# Fitting a minibinder to a strand and its neighboring loops

A protein surface made of a strand and loops poses a mixed chemical problem. Its backbone groups need hydrogen-bond partners, its rings favor nonpolar company, and its charges are costly to bury. A 70-residue minibinder faced such a site on a DUF2690 domain-containing protein from Actinomycetes. Every structure and outcome here reflects a prediction model's view of the interface, not a laboratory measurement.

Target sequence: MSIKSAIATGLTLGTLSIVVGAVPAMAATSGCGNVCDGKNPDTYVATVDGTSKKCATDAVTLATKGQVELRYSAFCRTAWARDVDPGTWSYITIESYSGSTLRKRYKASAAWTPMVNDKNLVARGCHYSYDGEDEAAAGGTGHLDGCTTKH

Starting binder: QELESDFGDLSIRIEERDGEYAAYLLNAKGRRIASVEGLADLESARSYAEHILRYYKRRYERELEEERRR

The two are predicted to dock like this:
Amino acid sequence: MSIKSAIATGLTLGTLSIVVGAVPAMAATSGCGNVCDGKNPDTYVATVDGTSKKCATDAVTLATKGQVELRYSAFCRTAWARDVDPGTWSYITIESYSGSTLRKRYKASAAWTPMVNDKNLVARGCHYSYDGEDEAAAGGTGHLDGCTTKH
Amino acid sequence: QELESDFGDLSIRIEERDGEYAAYLLNAKGRRIASVEGLADLESARSYAEHILRYYKRRYERELEEERRR
């Protein structure tokens, strides 16, 4: 089970003879739910548990594969893919899974995808390349370069 | 030579197919330079298109500024 909240650095070895204590659990939000599917994490203002903010505000990277990052907002409990070096002959995807079943997939030839709900779900980001402008303009599948692990 | 035509006259096209929406950013020659696909409704496609247009306009403006410094 992966932990999707950023926990501060753990205790260093040899500091004290203390009980190996769990880092205090961060209270999970209710998340945005499926209403956030397809929304832009950088501009859409989500309201979760009475608080309103953009999901990208506190986003962290859960996984990386090559130039694609799986980004995650613990506040919204949403995920999206980010391309750290977006090119003109490439695209990225975000894929949301319920168990083994693909729930949502967005394809973007841009620096980041729309987000997907990731509450009690898993997601991954993938990067694809084309051989050139004509293939990219045709909008085909291209070549899969890799995907992050699912989180 | 044609830096302005590649970045300056960007336009947005939104298409619907089989209940899904796609948004495309096109240059002045009609070539796709950015896109998003698979969105469930027009509002989402329009919102995302406005976002990618602003992102690529900033890139174009930065390139013009860099050219001016040369």
């Amino acid at each position: 089970m992966s932990i999707k909240s950023a926990i501060a650095t753990g205790l260093t070895l040899g500091t004290l003879s203390i009980v190996v204590g769990a880092v205090p659990a961060m209270a999970a939000t209710s998340g945005c739910g499926n209403v956030c599917d397809g929304k832009n994490p950088d501009t859409y203002v989500a309201t979760v548990d009475g608080t309103s903010k953009k999901c990208a505000t506190d986003a962290v990277t859960l996984a990386t594969k090559g130039q694609v990052e799986l980004r995650y907002s613990a506040f919204c409990r949403t995920a999206w893919a980010r391309d750290v070096d977006p090119g003109t002959w490439s695209y990225i995807t975000i894929e949301s899974y319920s168990g083994s079943t693909l729930r949502k997939r967005y394809k973007a030839s841009a620096a980041w995808t729309p987000m997907v709900n990731d509450k009690n779900l898993v997601a991954r980001g993938c990067h694809y390349s084309y051989d050139g402008e004509d293939e990219a303009a045709a909008g085909g599948t291209g070549h899969l370069d890799g995907c992050t692990t699912k989180h | 030579q044609e830096l302005e035509s590649d970045f300056g006259d960007l336009s947005i096209r939104i298409e619907e197919r089989d209940g899904e929406y796609a948004a495309y950013l096109l240059n002045a020659k009609g070539r796709r330079i950015a896109s998003v696909e698979g969105l469930a409704d027009l509002e989402s496609a329009r919102s995302y298109a406005e976002h990618i247009l602003r992102y690529y306009k900033r890139r174009y403006e930065r390139e013009l500024e860099e050219e001016r410094r040369r």

At the start, the binder's third strand paired with the target backbone at Lys107 and Ser109, while its second helix lay against the target loop around Trp112. All substitutions below were in the binder.

## Y48I

Tyr48, in the second helix, rested against target Asn40, Trp112, Thr113 and Pro114 and hydrogen-bonded to Trp112's backbone. With Y48I, predicted affinity held about steady, and the start remained the running best. Isoleucine kept only the Asn40 contact, suggesting that the ring contributed less than its reach implied.

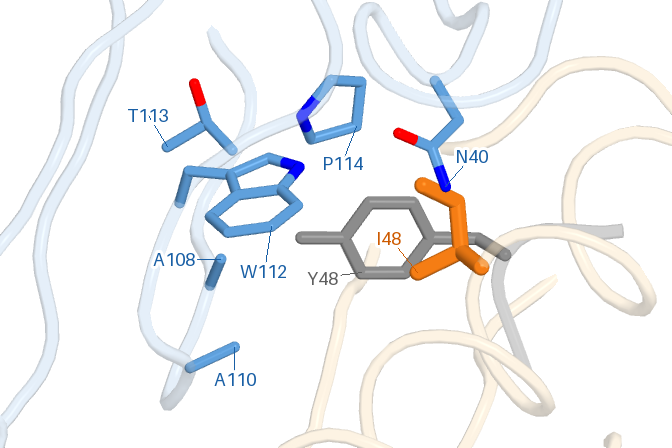
Y48I near target Asn40, Trp112 and Pro114, with the old side chain gray, the new one orange and target residues blue. In every panel, a dashed line is a polar contact in that particular model; the description keeps to bonds found in a majority of the models.

## L39N, H51S and R59K

Loop residue Leu39 leaned on target Pro114; in the helix, His51 met Trp112 and Arg59 had no steady partner. The predicted result was improved binding, and this mutant became the running best. Ser51 stayed against Trp112 and hydrogen-bonded to target Asn40, while Asn39 only brushed the surface and binder Arg31 lost a salt bridge to Asp134. A small hydroxyl may suit that polar spot, though no substitution was tested alone.

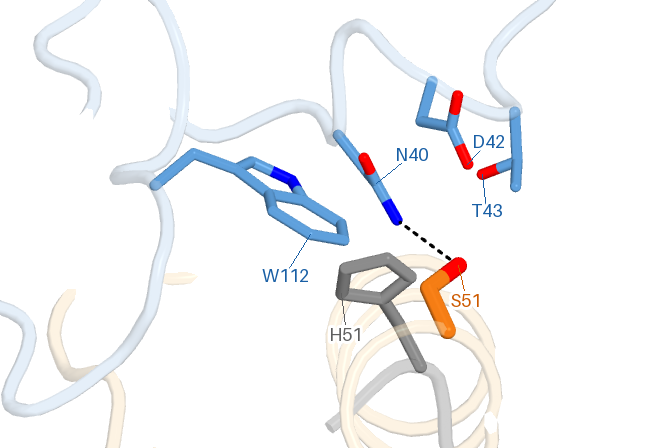
H51S beside target Asn40, Asp42 and Trp112.

## R31F and N39E

In the binder's loops, Arg31 formed a salt bridge with target Glu133, and Asn39 grazed Gly38 and Pro114. These substitutions weakened predicted binding and were dropped. Phenylalanine could not keep the bridge, and Glu39 put a charge against nonpolar Pro114; either might have hurt.

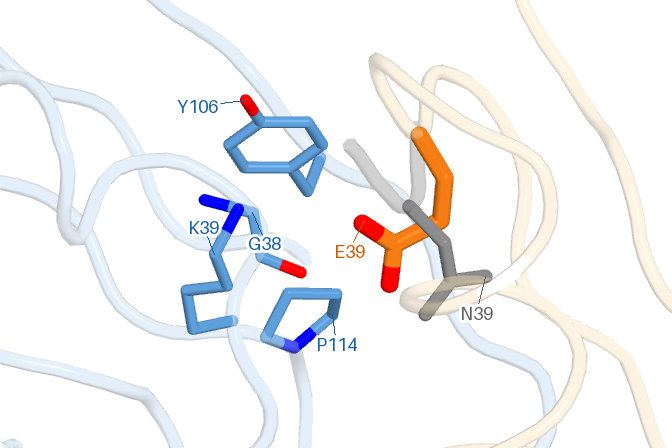
N39E near target Gly38, Tyr106 and Pro114.

## R31K, A34E and Y48D

Arg31 paired with target Glu133, strand residue Ala34 skimmed Ser109 and Ala110, and Tyr48 lay against Trp112. Binding-wise, this mutant was predicted to be severely impaired and was discarded. No reliable bound arrangement emerged. Burying aspartate beside Trp112 was one plausible cause.

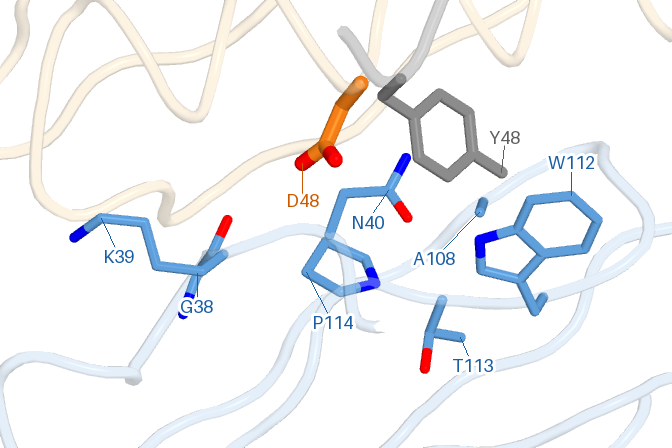
Y48D among target Asn40, Trp112 and Pro114.

## V36I, Y48P and Y56K

Val36, on the pairing strand, nestled against target Ala108 and Pro114. In the helix, Tyr48 covered Trp112 and Tyr56 lightly met Pro86 and the stretch from Ser109 to Ala111. The substitutions made for a much worse predicted binder, also discarded. Its placement was uncertain; proline may have disrupted the helix, but the other changes could have contributed.

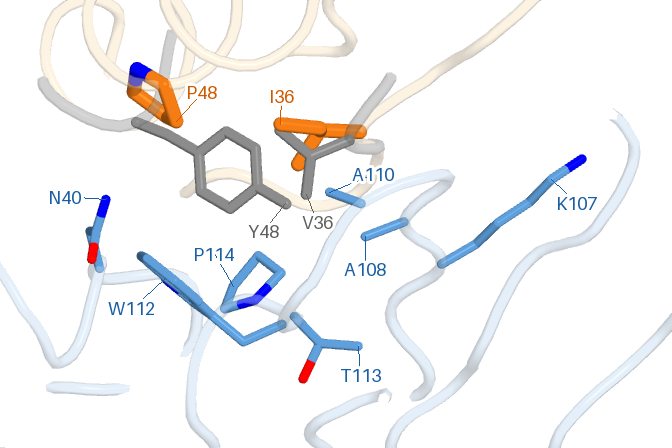
V36I and Y48P near target Ala108, Trp112 and Pro114.

## A34K, A40Q and D41P

Ala34 skimmed target Ser109 and Ala110, loop residue Ala40 made a backbone hydrogen bond with Gly38, and Asp41 brushed Lys39. The modelled interaction kept roughly the strength of the running best, which stayed. Gln40 preserved that bond, Pro41 settled against Lys39, and Lys34 made only glancing contacts. New salt bridges elsewhere brought no evident benefit.

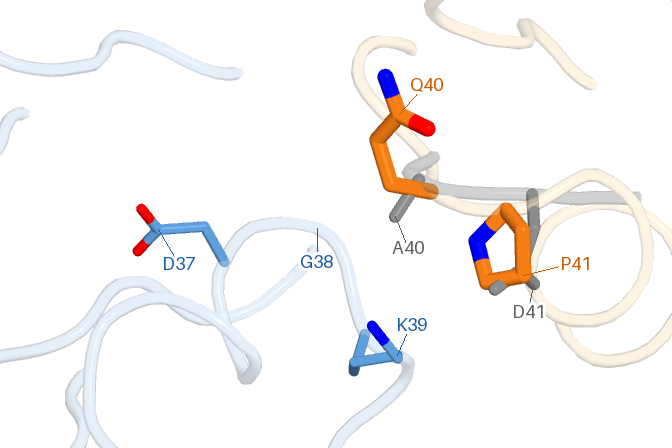
A40Q and D41P beside target Asp37, Gly38 and Lys39.

## D41N

Asp41 made only light contact with target Lys39. With D41N, predicted affinity fell, so aspartate stayed. Asparagine found no steady partner. Lost charge attraction might explain this, except that uncharged proline had been tolerated in combination, so local loop shape may also have mattered.

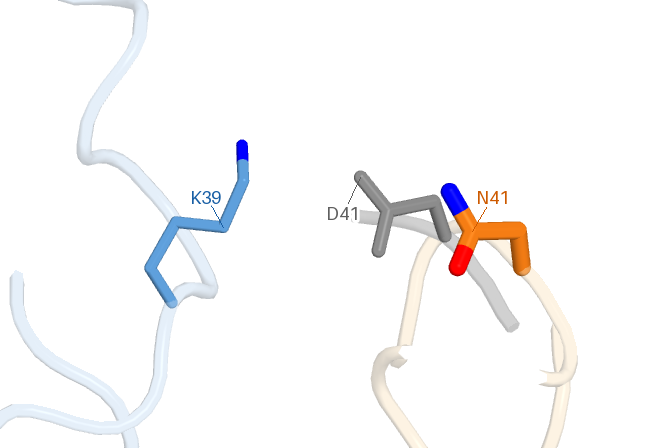
D41N near target Lys39.

## I33N

Ile33, in the third strand, just reached target Ser109. The predicted result of I33N was little change in binding, and it was not kept. Asparagine grazed Thr88 and Ser109, consistent with a peripheral position.

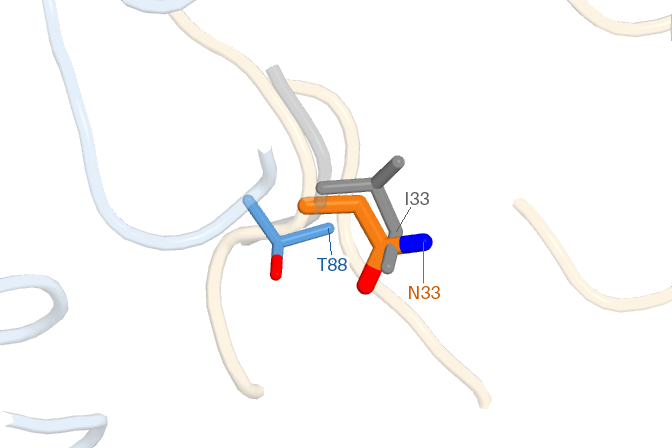
I33N near target Thr88.

## Y48M

Tyr48 still contacted target Asn40, Trp112 and Thr113, with a hydrogen bond to Trp112's backbone. Y48M greatly improved predicted binding and became the running best. Methionine lost that bond but stayed against Asn40 and Trp112. Meanwhile, binder Ala40 and Ser44 closed onto target Lys39, and Arg54 gained a salt bridge to Asp42. Shedding the ring may have let the helix settle closer, although isoleucine had offered no such gain in the starting background.

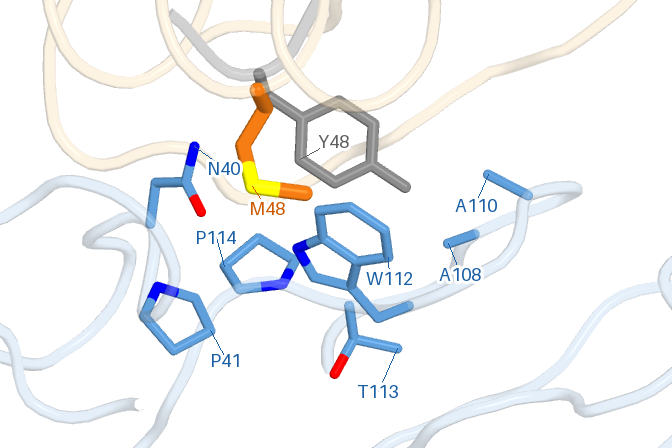
Y48M among target Asn40, Trp112 and Pro114.

## E20Q and D41T

Glu20, in the second strand, grazed target Tyr106, and Asp41 grazed Lys39. In binding terms, the mutant was predicted to be badly impaired and was set aside. Neither new residue held a steady contact, and binder Ala40 lost its hold on target Gly38 and Lys39, including the backbone bond. That suggested a displaced loop.

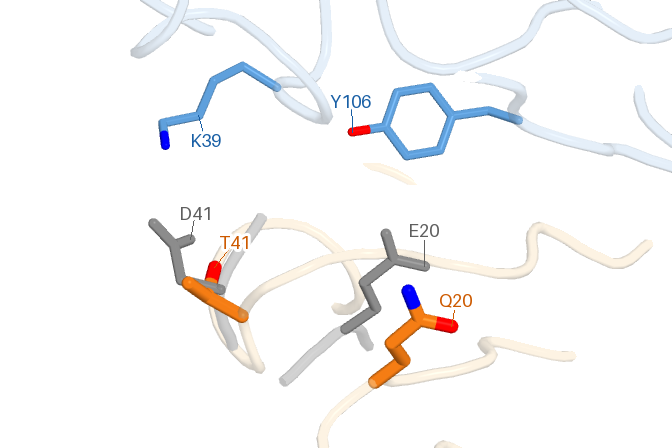
E20Q and D41T near target Lys39 and Tyr106.

## G38A

The binder's Gly38, just past the pairing strand, lay lightly against the target's Gly38, Tyr106 and Pro114. G38A made for a far worse predicted binder, so glycine stayed. The added methyl pressed on Tyr106, while binder Ser51 and Arg54 lost their bonds to target Asp42. The turn probably needed glycine's small size or backbone freedom.

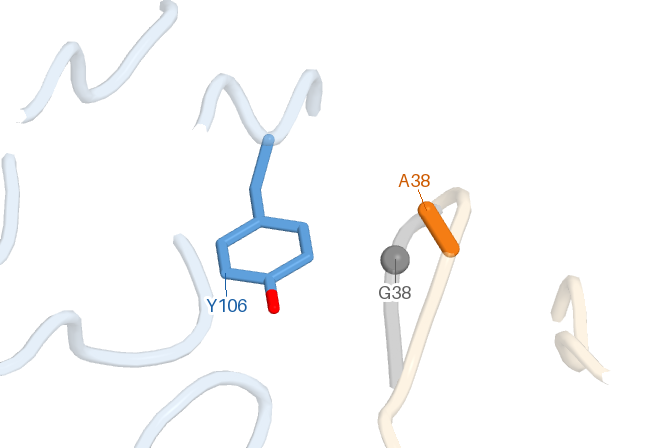
G38A against target Tyr106.

## R31Y and N39F

Arg31 now only brushed target Thr88, while Asn39 skimmed Gly38 and Pro114. The modelled interaction lost much strength against the running best, which stood. Tyr31 had no steady partner. Phe39 lodged against target Gly38, Tyr106 and Pro114, but binder Ala40 lost its backbone bond and packing, as though the ring had pried the loop away.

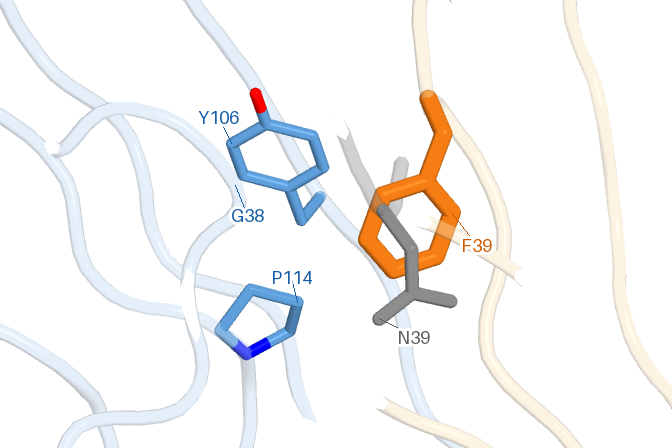
N39F beside target Gly38, Tyr106 and Pro114.

## A34V and A40E

Ala34 skimmed target Ser109 and Ala110; Ala40 bonded to Gly38's backbone and touched Lys39. With these substitutions, predicted affinity fell, and neither was kept. Val34 met Ala110, while Glu40 traded the Gly38 bond for a salt bridge to Lys104 and a hydrogen bond to Tyr106. The new pairings apparently did not repay the lost loop contacts.

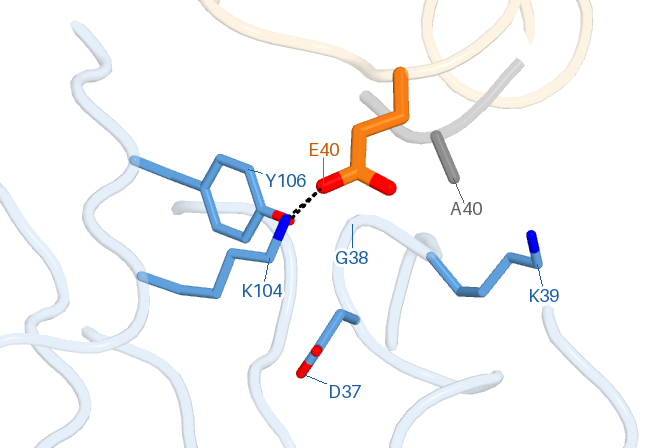
A40E near target Gly38, Lys104 and Tyr106.

## R31Q, E37D and M48T

Arg31 brushed target Thr88, Glu37 paired with Lys107's backbone, and Met48 rested on Asn40 and Trp112. The predicted result was essentially unchanged binding, so the running best stayed. Asp37 preserved the strand pairing, Gln31 had no steady partner, and Thr48 only grazed Asn40. This hinted that removing tyrosine's bulk had mattered more than methionine's own packing.

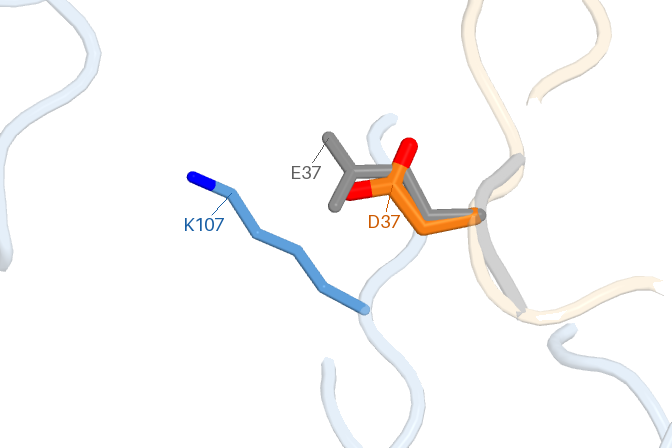
E37D beside target Lys107.

## I52Q and E66A

In the second helix, Ile52 lay against target Ala110 and Trp112, while Glu66 had no steady contact. The pair improved predicted binding and became the running best. Glutamine kept the packing and added a hydrogen bond to Ala111's backbone. With Ala66 also making no steady contact, Gln52 was the likelier cause, though it was not isolated.

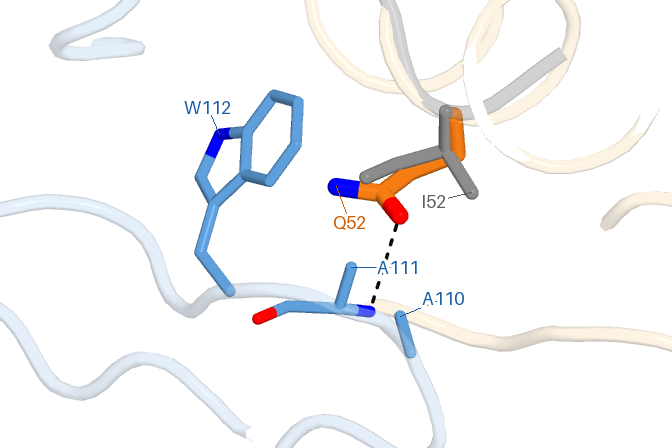
I52Q beside target Ala110, Ala111 and Trp112.

## D6P and S35E

Asp6, in the first helix, had no steady target contact, and Ser35 paired with target Ser109 through the backbone. Predicted binding was about unchanged, and the mutant was not adopted. Pro6 remained uninvolved and Glu35 kept the pairing, presumably because that bond needed no particular side chain.

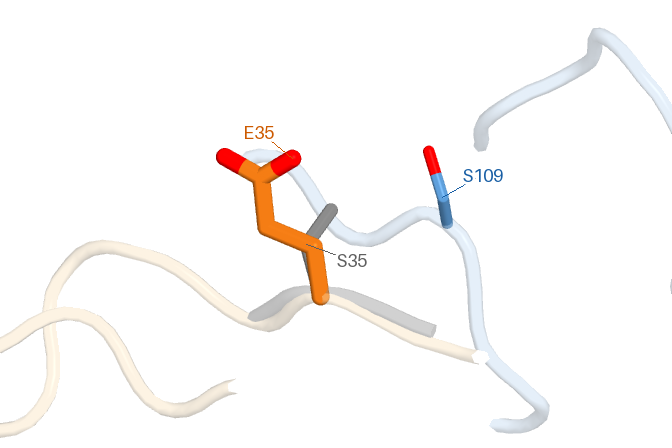
S35E beside target Ser109.

## E2D, E20G and Y21W

Glu2 in the first helix, and Glu20 and Tyr21 in the second strand, all lacked steady target contacts. The substitutions made for a similar predicted binder and were not kept. Their replacements were equally uninvolved, which probably explained the tolerance.

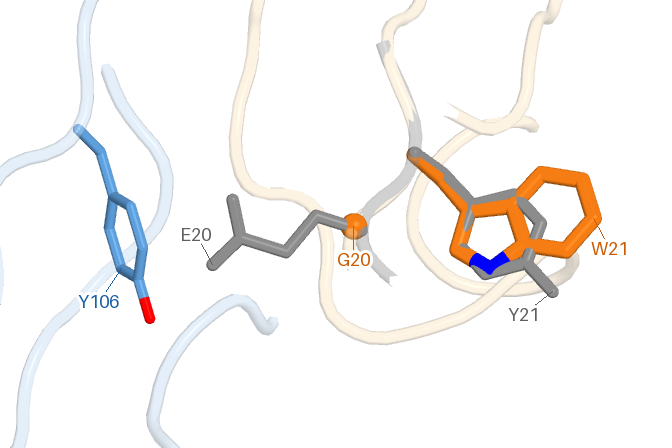
E20G and Y21W, with target Tyr106.

## The final design

The overall best carried L39N, Y48M, H51S, I52Q, R59K and E66A. Its interface was confidently modelled, and its predicted binding was far better than the start's.

Final binder: QELESDFGDLSIRIEERDGEYAAYLLNAKGRRIASVEGNADLESARSMAESQLRYYKRKYERELEAERRR

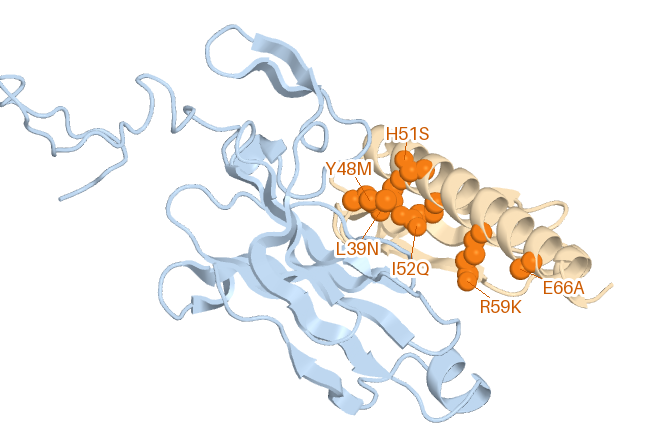
The final complex, with the target pale blue, the binder pale orange and side chains that differ from the start as orange spheres.

## What this target wants

The predictions favored a binder strand paired with target Ser109 and Lys107 through positions 35 and 37, where side chains could vary, with nonpolar Val36 between them against Ala108 and Pro114. In the following loop, they favored Gly38, Asn39, Ala40 and Asp41, keeping Ala40's backbone bonded to target Gly38.

Along the helix, they favored a ring-free, uncharged residue such as methionine at 48, a small hydroxyl at 51, and glutamine at 52 to combine packing with a backbone hydrogen bond. Ser44 met target Lys39, Ser47 bonded to Asn40 and Thr43, Arg54 paired with Asp42, and Tyr55 covered Pro86, Ala111 and Trp112, though these positions were never varied.

The clearest things to avoid were alanine at 38 and asparagine at 41. Mutants with aspartate or proline at 48, glutamate or phenylalanine at 39, glutamate at 40 or threonine at 41 were also disfavored, always alongside other changes. Overall, the predictions favored keeping the loop seated over adding contacts that displaced it.